Interviewer: The target is a PAS domain-containing protein from Methanospirillum: MNRQYKKTTAMAFRCKADAALGFEYVDEGSRHVTGYTQTDLVEAGQVCLPDLIQQGEREQVRQQIQDGINREGSFAVQFSMVTKDKTVVEGILIGKGIFPKPLMISGIEGYIVRMQE

The starting antibody Fv, numbered sequentially along each chain, is: VH: QVQLVQSGAEVRKPGASVTVSCKTSGYDKNDPLIVWVRQAPGQGLEWMGVIFIPSGRTYFAQKFKGRVTLTRDTSTSTVFMELSSLRSDDTAIYYCARWYFTFTEDGVFMLLTFWGQGTLVTVSS VL: DIVMTQSPLSLPVTPGEAASISCRSSQSLLDSNGNDYLDWYLQKPGQSPQLLIYLASHRDTGVPHRFSGSGSGTEFTLKISRVEAEDVGVYYCMQLYDGITFGQGTKVEIK

Computed backbone of the complex, before any changes:
């Protein structure tokens, strides 16, 4: 059953501005992109955004998100993604900061794109 | 190394306008926003407004709406603050400050780490 | 506008003693993510303000560990465990929950 074949390479997400960068929202593409369901990521909180990044790349990806937001309010970062079954695949993390008020960033939102290799 | 360099001191008469520039140097010119703050002699700090550099969008403290204009010139990495209809109580040091996003183990935050040197504007009759 | 109230406004200290500065906001600065939008700044004589503490409790890069921030919601405290001569100046709390407002400032000076 493939009700989400249009999203097989991408998922939408929103993360909280907290220590974990926990998922506040993902769309149904999350299963195909990461192996985790919406319930796994949002309600159960099984993994947070950094947990999807290969451990050796986490600091570099964090810095690139920071630099992108500071430079233009947005980011596009290539990374090695660790899926639920522990497969490592190439991904792109595209997003922007969420500014509900002029000087407040409440989180980040965007897309995770799974590359085919 | 991030530096914000402001234009020099200004003297104006009441009713005139003044423009203070704030140029970024020693780093990337694409920072998302610049904040303007002033300090009257012997007084505390007072926020005036903010400009988002990529879009040019602005947001002002209520006290300054209608009198403050913020603009940017991305080709020269410069932001301009214009205060119109000057009064003697507008005599102050005017600062620009860079909003800076930081992403730490404690979360995703913003802060005003880098400040310009200040520009004295004197309004006297 | 969110009103920020500091106390004391003047704080003479002997070098090596602890100092404590209070800041109270007219409404909660705590967002739904658990972040308190409260910063602390030091303005040394003749200088621009410099950031010490962001989000109530986090030291900015290079800030000595003798500075610590605490509190949440509407009540916040900056502590200096052992005041040094270089710590003189005016300390400001600042909210950035909705726009910006500063406290009145606390002048710390050596007596």
């Amino acid at each position: 059953m493939n009700r989400q074949y249009k999203k097989t390479t991408a998922m939408a997400f929103r993360c909280k501005a907290d220590a974990a960068l926990g998922f506040e929202y993902v769309d149904e593409g999350s299963r195909h992109v990461t192996g985790y369901t919406q319930t796994d990521l949002v309600e159960a909180g099984q993994v947070c955004l950094p947990d999807l990044i290969q451990q050796g790349e986490r600091e570099q990806v964090r810095q690139q998100i920071q630099d992108g937001i500071n430079r233009e309010g947005s980011f596009a970062v290539q990374f090695s993604m660790v899926t639920k079954d522990k497969t490592v695949v190439e991904g792109i993390l595209i997003g922007k900061g969420i500014f509900p008020k002029p000087l407040m960033i409440s989180g980040i939102e965007g897309y995770i794109v799974r590359m085919q290799e | 190394q991030v530096q914000l360099v402001q234009s020099g001191a200004e003297v104006r008469k009441p009713g005139a306008s003044v423009t203070v520039s704030c140029k970024t140097s020693g780093y990337d010119k694409n920072d998302p926003l610049i904040v303007w703050v002033r300090q009257a002699p012997g007084q505390g700090l007072e926020w005036m407004g903010v400009i988002f550099i990529p879009s040019g969008r602005t947001y002002f403290a209520q006290k300054f709406k209608g009198r403050v204009t913020l603009t940017r010139d991305t080709s020269t990495s410069t932001v301009f603050m214009e205060l119109s209809s000057l009064r003697s109580d507008d005599t102050a040091i005017y600062y620009c400050a860079r909003w800076y996003f930081t992403f730490t183990e404690d979360g995703v935050f913003m802060l005003l780490t880098f400040w310009g040197q200040g520009t004295l504007v004197t309004v006297s009759s | 506008d969110i009103v920020m109230t500091q106390s004391p406004l003047s704080l003479p200290v002997t070098p090596g003693e602890a100092a404590s500065i209070s800041c109270r906001s007219s409404q909660s600065l705590l967002d739904s993510n658990g972040n308190d939008y409260l910063d602390w700044y030091l303005q040394k004589p003749g200088q621009s303000p410099q950031l010490l503490i962001y989000l109530a409790s986090h030291r900015d890069t290079g800030v000595p560990h003798r500075f610590s921030g605490s509190g949440s919601g509407t009540e916040f405290t900056l502590k200096i465990s052992r005041v040094e001569a270089e710590d003189v100046g005016v300390y400001y709390c600042m909210q950035l929950y909705d726009g910006i407002t500063f406290g009145q400032g606390t002048k710390v000076e050596i007596k």

Designer: Every structure and outcome here is computed, with no affinity measured.

Interviewer: What does heavy-chain P32H with light-chain I100Q do?

Designer: P32, in CDR-H1, rests against target N70, and I100, in CDR-L3, against target L103. The mutant is predicted to bind far more weakly, and no reliable pose emerges. Losing proline's rigidity or putting a polar group beside leucine could be responsible; the pair leaves that open.

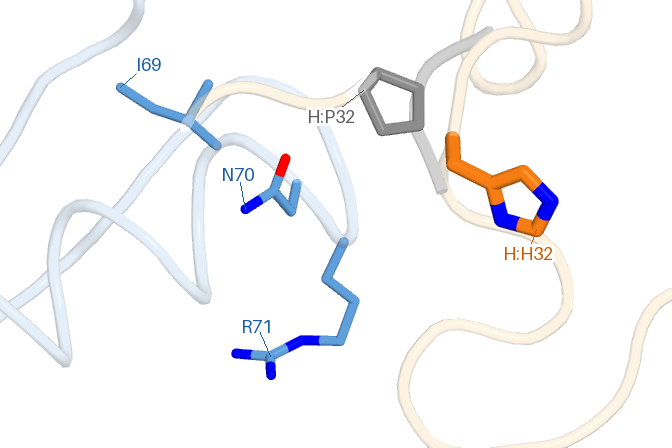
Heavy-chain P32H, overlaid on the template's pose near target I69, N70 and R71, with the old side chain gray, the new orange and the target blue. In every panel, a dashed line is a polar contact in that particular model; only those that persist from model to model count as bonds in the text.

Interviewer: And light-chain N33T?

Designer: This CDR-L1 asparagine hydrogen-bonds to the backbone of target S106. Predicted binding is about the same. Threonine only grazes target A17 and S106, so that bond seems dispensable here.

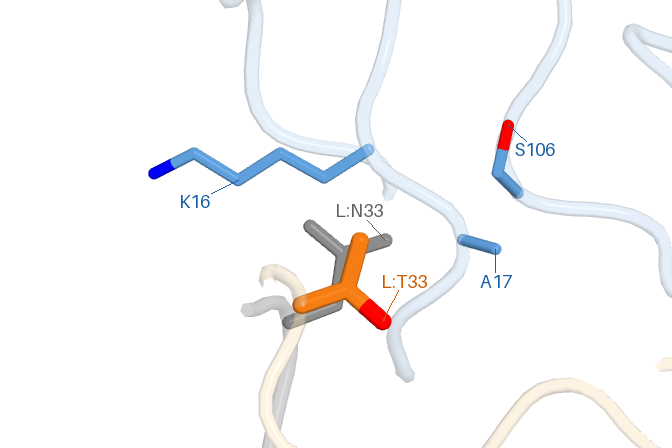
Light-chain N33T beside target K16, A17 and S106.

Interviewer: What about light-chain Y37R, in the same loop?

Designer: Y37 lies against target M104 and hydrogen-bonds to the I105 backbone. With arginine, the antibody is predicted to bind more weakly. Its placement is uncertain, but a flexible, charged side chain probably replaces the ring poorly on this nonpolar stretch.

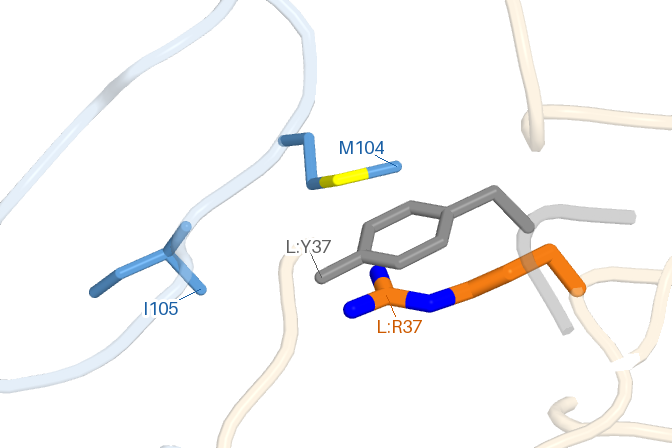
Light-chain Y37R with target M104 and I105.

Interviewer: How does heavy-chain F103P fare?

Designer: F103, in CDR-H3, nestles against target L21, R62 and I65, while its backbone hydrogen-bonds to R62 and Q66. The mutant is predicted to bind more weakly, without a dependable pose. Proline removes both the aromatic ring and the backbone NH, and either loss could matter.

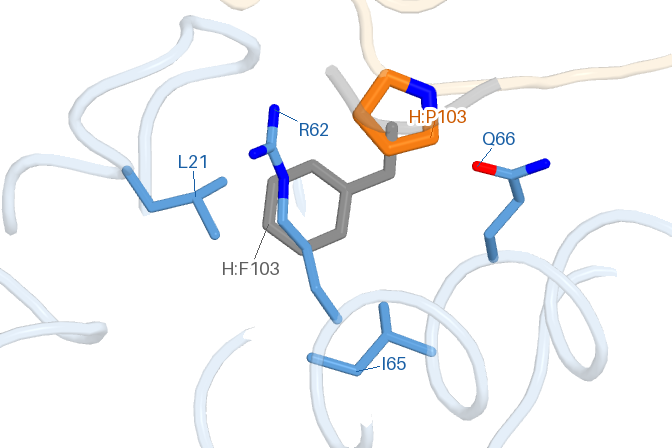
Heavy-chain F103P among target L21, R62, I65 and Q66.

Interviewer: And heavy-chain P54E?

Designer: P54, in CDR-H2, only brushes target E72. The prediction hardly moves. Glutamate just skims target R71, probably too peripheral for its charge to count.

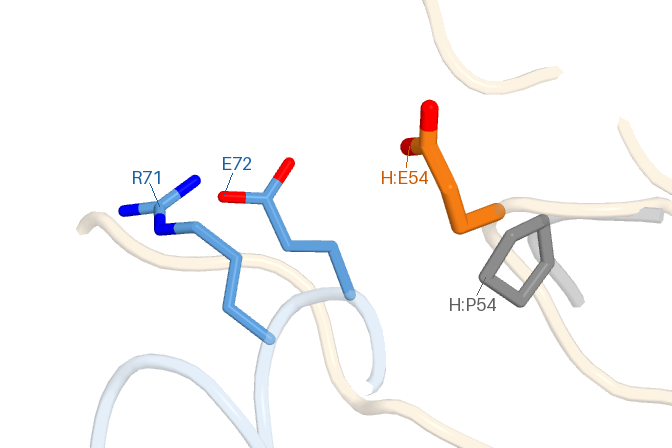
Heavy-chain P54E near target R71 and E72.

Interviewer: What happens with heavy-chain F101Y?

Designer: This CDR-H3 ring contacts target Q66, I69 and I105, and its backbone hydrogen-bonds to N70. The mutant is predicted to bind more tightly and becomes the template. Tyrosine keeps that bond, sits among target I69, N70, F99, L103 and I105, and adds a hydrogen bond to the L103 backbone. Its hydroxyl likely helps by finding a polar partner in a largely nonpolar site. Light-chain D98 also gains a salt bridge with target K101.

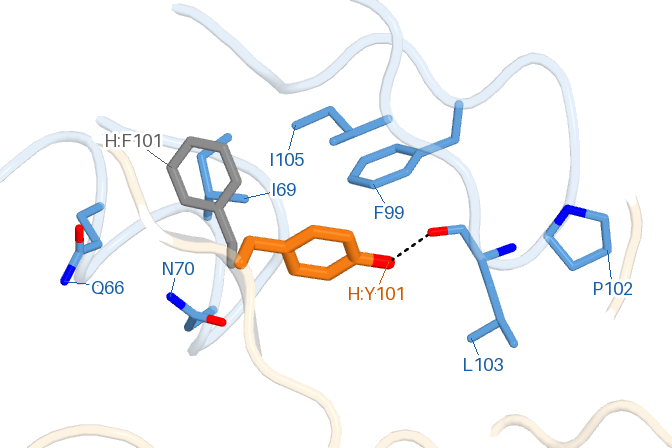
Heavy-chain F101Y with target Q66, I69, N70, F99, P102, L103 and I105.

Interviewer: And next door, heavy-chain Y100W?

Designer: Y100 leans on target Q66 and N70, hydrogen-bonding to Q66. Predicted binding is essentially unchanged, so tyrosine stays. Tryptophan covers the same residues without the bond, suggesting that ring contact matters more than the hydroxyl.

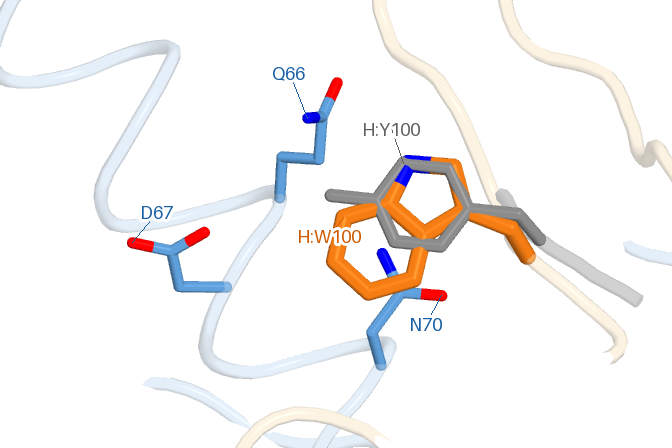
Heavy-chain Y100W against target Q66, D67 and N70.

Interviewer: What does light-chain L96W do?

Designer: L96, in CDR-L3, scarcely reaches target M104. This mutant is predicted to bind more tightly, making it the new template. Tryptophan presses against M104, plausibly filling space that leucine leaves empty. CDR-H3 contacts shift too: heavy-chain G107 gains a backbone hydrogen bond with target D18, and Y100 a hydrogen bond to target D67, while W99 loses touch with target L103.

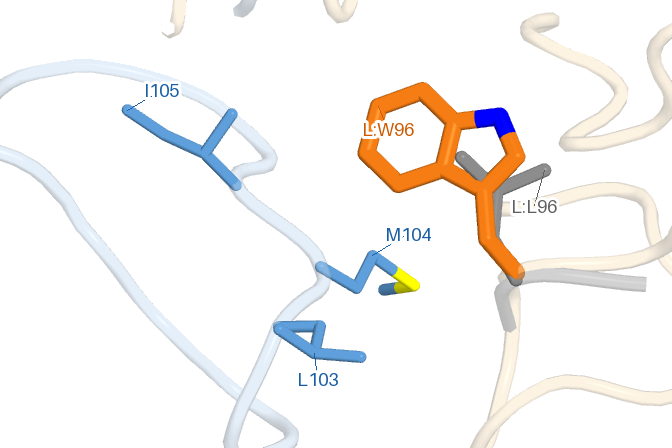
Light-chain L96W beside target L103, M104 and I105.

Interviewer: How about heavy-chain P32G/Y101L?

Designer: P32 adjoins target N70. Y101 contacts target N70, F99 and I105 and hydrogen-bonds to the L103 backbone. The pair is predicted to bind much more weakly. Glycine makes a backbone hydrogen bond with N70, and leucine touches target Q66, I69 and I105, but the bond to L103 disappears. That loss or a looser CDR-H1 could explain it; neither mutation is isolated.

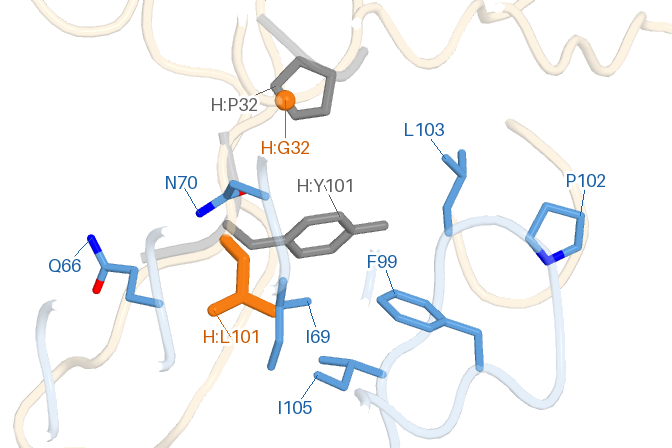
Heavy-chain P32G/Y101L with target Q66, I69, N70, F99, P102, L103 and I105.

Interviewer: And heavy-chain E105D?

Designer: This CDR-H3 glutamate sits near target E59, another negative charge. Predicted binding stays level, and the template keeps glutamate. Aspartate forms a salt bridge with target R62 but remains close to E59, which may offset the attraction.

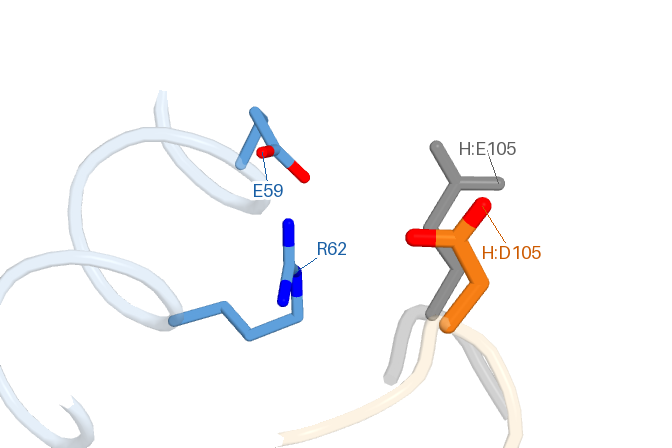
Heavy-chain E105D near target E59 and R62.

Interviewer: What about heavy-chain N30Y with light-chain N35D?

Designer: N30, in CDR-H1, has only glancing contact with target R71; N35, in CDR-L1, hydrogen-bonds to the target A17 backbone. There is no clear predicted change. Tyrosine settles against R71, while aspartate loses the A17 bond. The effects may cancel, or both may be small.

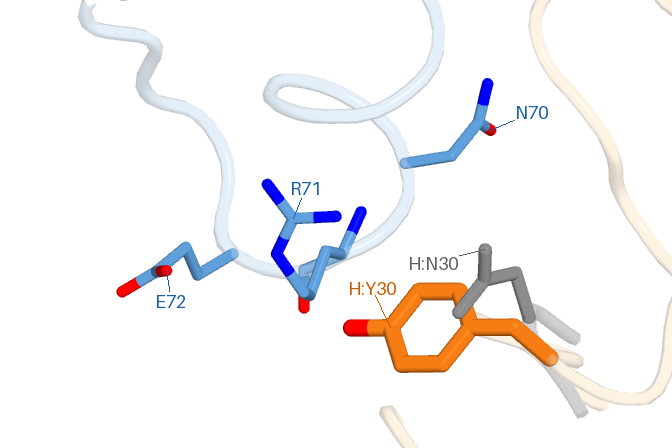
Heavy-chain N30Y near target N70, R71 and E72.

Interviewer: And heavy-chain G107Y?

Designer: G107, in CDR-H3, shares a backbone hydrogen bond with target D18. The tyrosine version is predicted to bind more weakly. It hardly meets D18, the bond is gone, and heavy-chain F103 loses contact with target L21. Glycine probably permits a loop shape that a bulky residue disturbs.

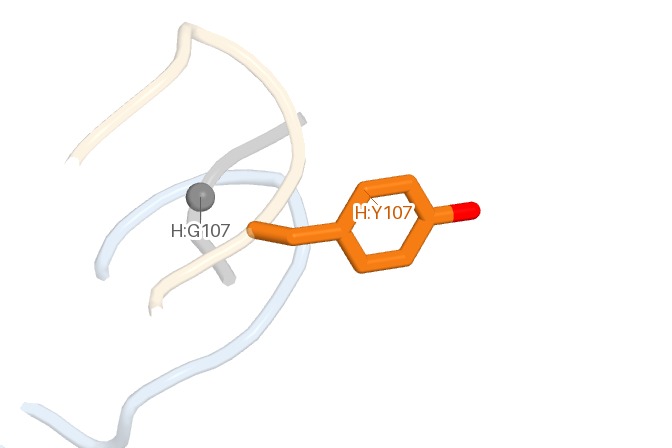
Heavy-chain G107Y, with the template overlaid on the mutant's pose and no target residue near enough to draw.

Interviewer: What does light-chain N33D do?

Designer: In this template, N33 touches target K16 and hydrogen-bonds to the S106 backbone. Aspartate is predicted to bind more weakly. It holds no stable contact, and heavy-chain D106 and G107 lose backbone bonds to target A19 and D18. Since threonine is tolerated earlier without the S106 bond, the negative charge may be the problem, though the contacts don't show why, with a lysine nearby.

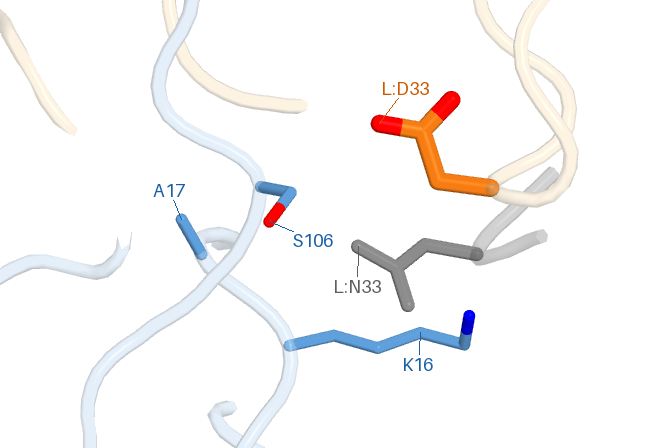
Light-chain N33D beside target K16, A17 and S106.

Interviewer: And heavy-chain Y100F with light-chain N33S?

Designer: Y100 rests on target Q66 and N70 and hydrogen-bonds to D67; N33 meets target K16 and S106 as before. The mutant is predicted to bind about as well as the template. Phenylalanine keeps the ring contacts without the D67 bond, and serine preserves both of asparagine's interactions. Again, the hydroxyl at heavy-chain 100 looks optional.

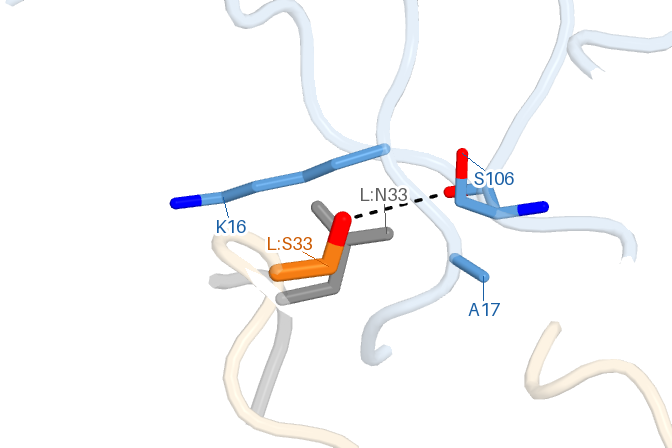
Light-chain N33S with target K16, A17 and S106.

Interviewer: What happens with heavy-chain Y100W/E105D?

Designer: Y100 has those same contacts with target Q66, D67 and N70, and E105 lies near target E59. Together, the mutations are predicted to bind more tightly, and both enter the template. Tryptophan rests on N70, aspartate only brushes target R62, and heavy-chain W99 regains target L103. Relief of repulsion from E59 may contribute, but the contacts explain little. Each mutation alone is neutral, Y100W on an earlier template, so neither gets sole credit.

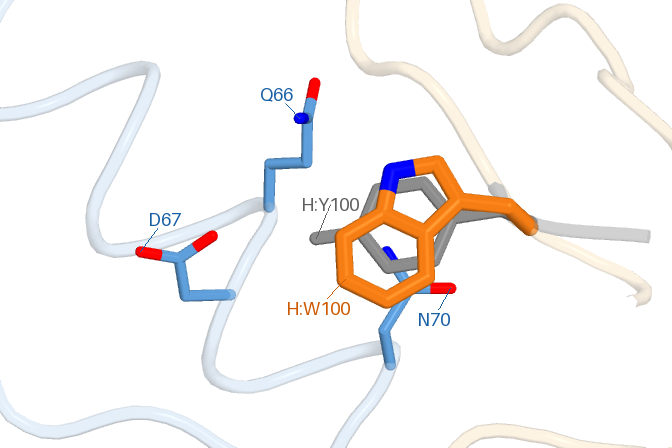
Heavy-chain Y100W beside target Q66, D67 and N70.

Interviewer: And light-chain W96L?

Designer: W96 now lies against target M104 and I105. Restoring leucine gives a mutant predicted to bind far more weakly. Leucine only grazes M104, and heavy-chain F109 loses target A17 and I105. The large ring likely both covers the target and supports CDR-H3.

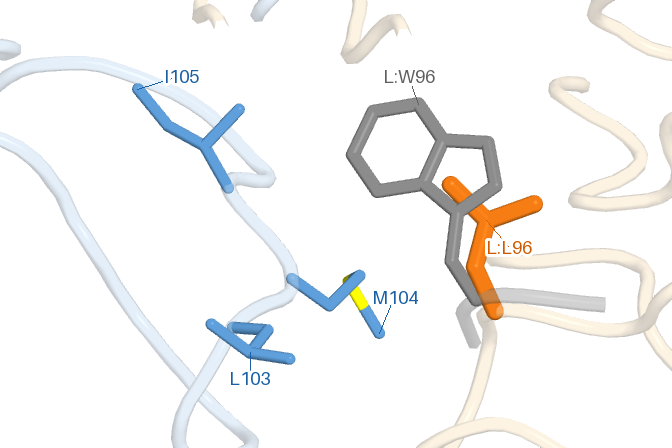
Light-chain W96L near target L103, M104 and I105.

Interviewer: Which design is best overall?

Designer: The template with heavy-chain Y100W/F101Y/E105D and light-chain L96W. It has a confidently modelled interface and is predicted to bind far more tightly than the start.

Its sequence is: VH: QVQLVQSGAEVRKPGASVTVSCKTSGYDKNDPLIVWVRQAPGQGLEWMGVIFIPSGRTYFAQKFKGRVTLTRDTSTSTVFMELSSLRSDDTAIYYCARWWYTFTDDGVFMLLTFWGQGTLVTVSS VL: DIVMTQSPLSLPVTPGEAASISCRSSQSLLDSNGNDYLDWYLQKPGQSPQLLIYLASHRDTGVPHRFSGSGSGTEFTLKISRVEAEDVGVYYCMQWYDGITFGQGTKVEIK

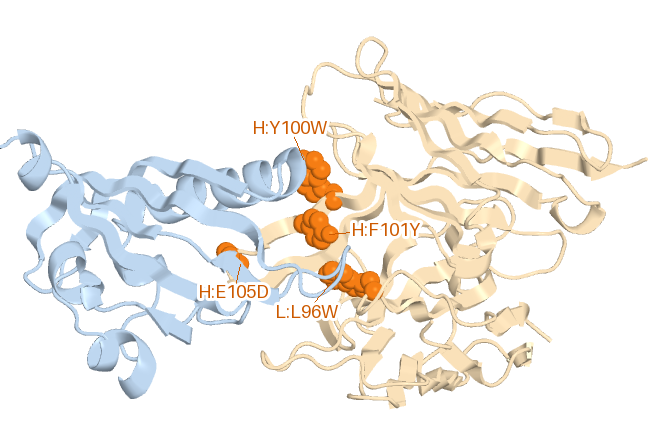
The final complex, with the target pale blue, the antibody pale orange and side chains that differ from the start as orange spheres.

Interviewer: So what does this target want from a binder?

Designer: The predictions favor aromatic rings against the target's L103–I105 loop and R62–N70 helix. Tryptophan at light-chain 96 covers the loop. Tyrosines at light-chain 37 and heavy-chain 101 combine nonpolar contact with hydrogen bonds to its backbone. Phenylalanine at heavy-chain 103 grips the helix, while heavy-chain 100 accepts different rings, with tryptophan favored alongside aspartate at 105. Glycine suits heavy-chain 107, and small, neutral polar residues suit light-chain 33.

They disfavor shrinking light-chain 96, arginine at light-chain 37, aspartate at light-chain 33, proline at heavy-chain 103 and bulk at heavy-chain 107. Heavy-chain P32 and light-chain I100 are safest retained, although that evidence comes only from paired mutations.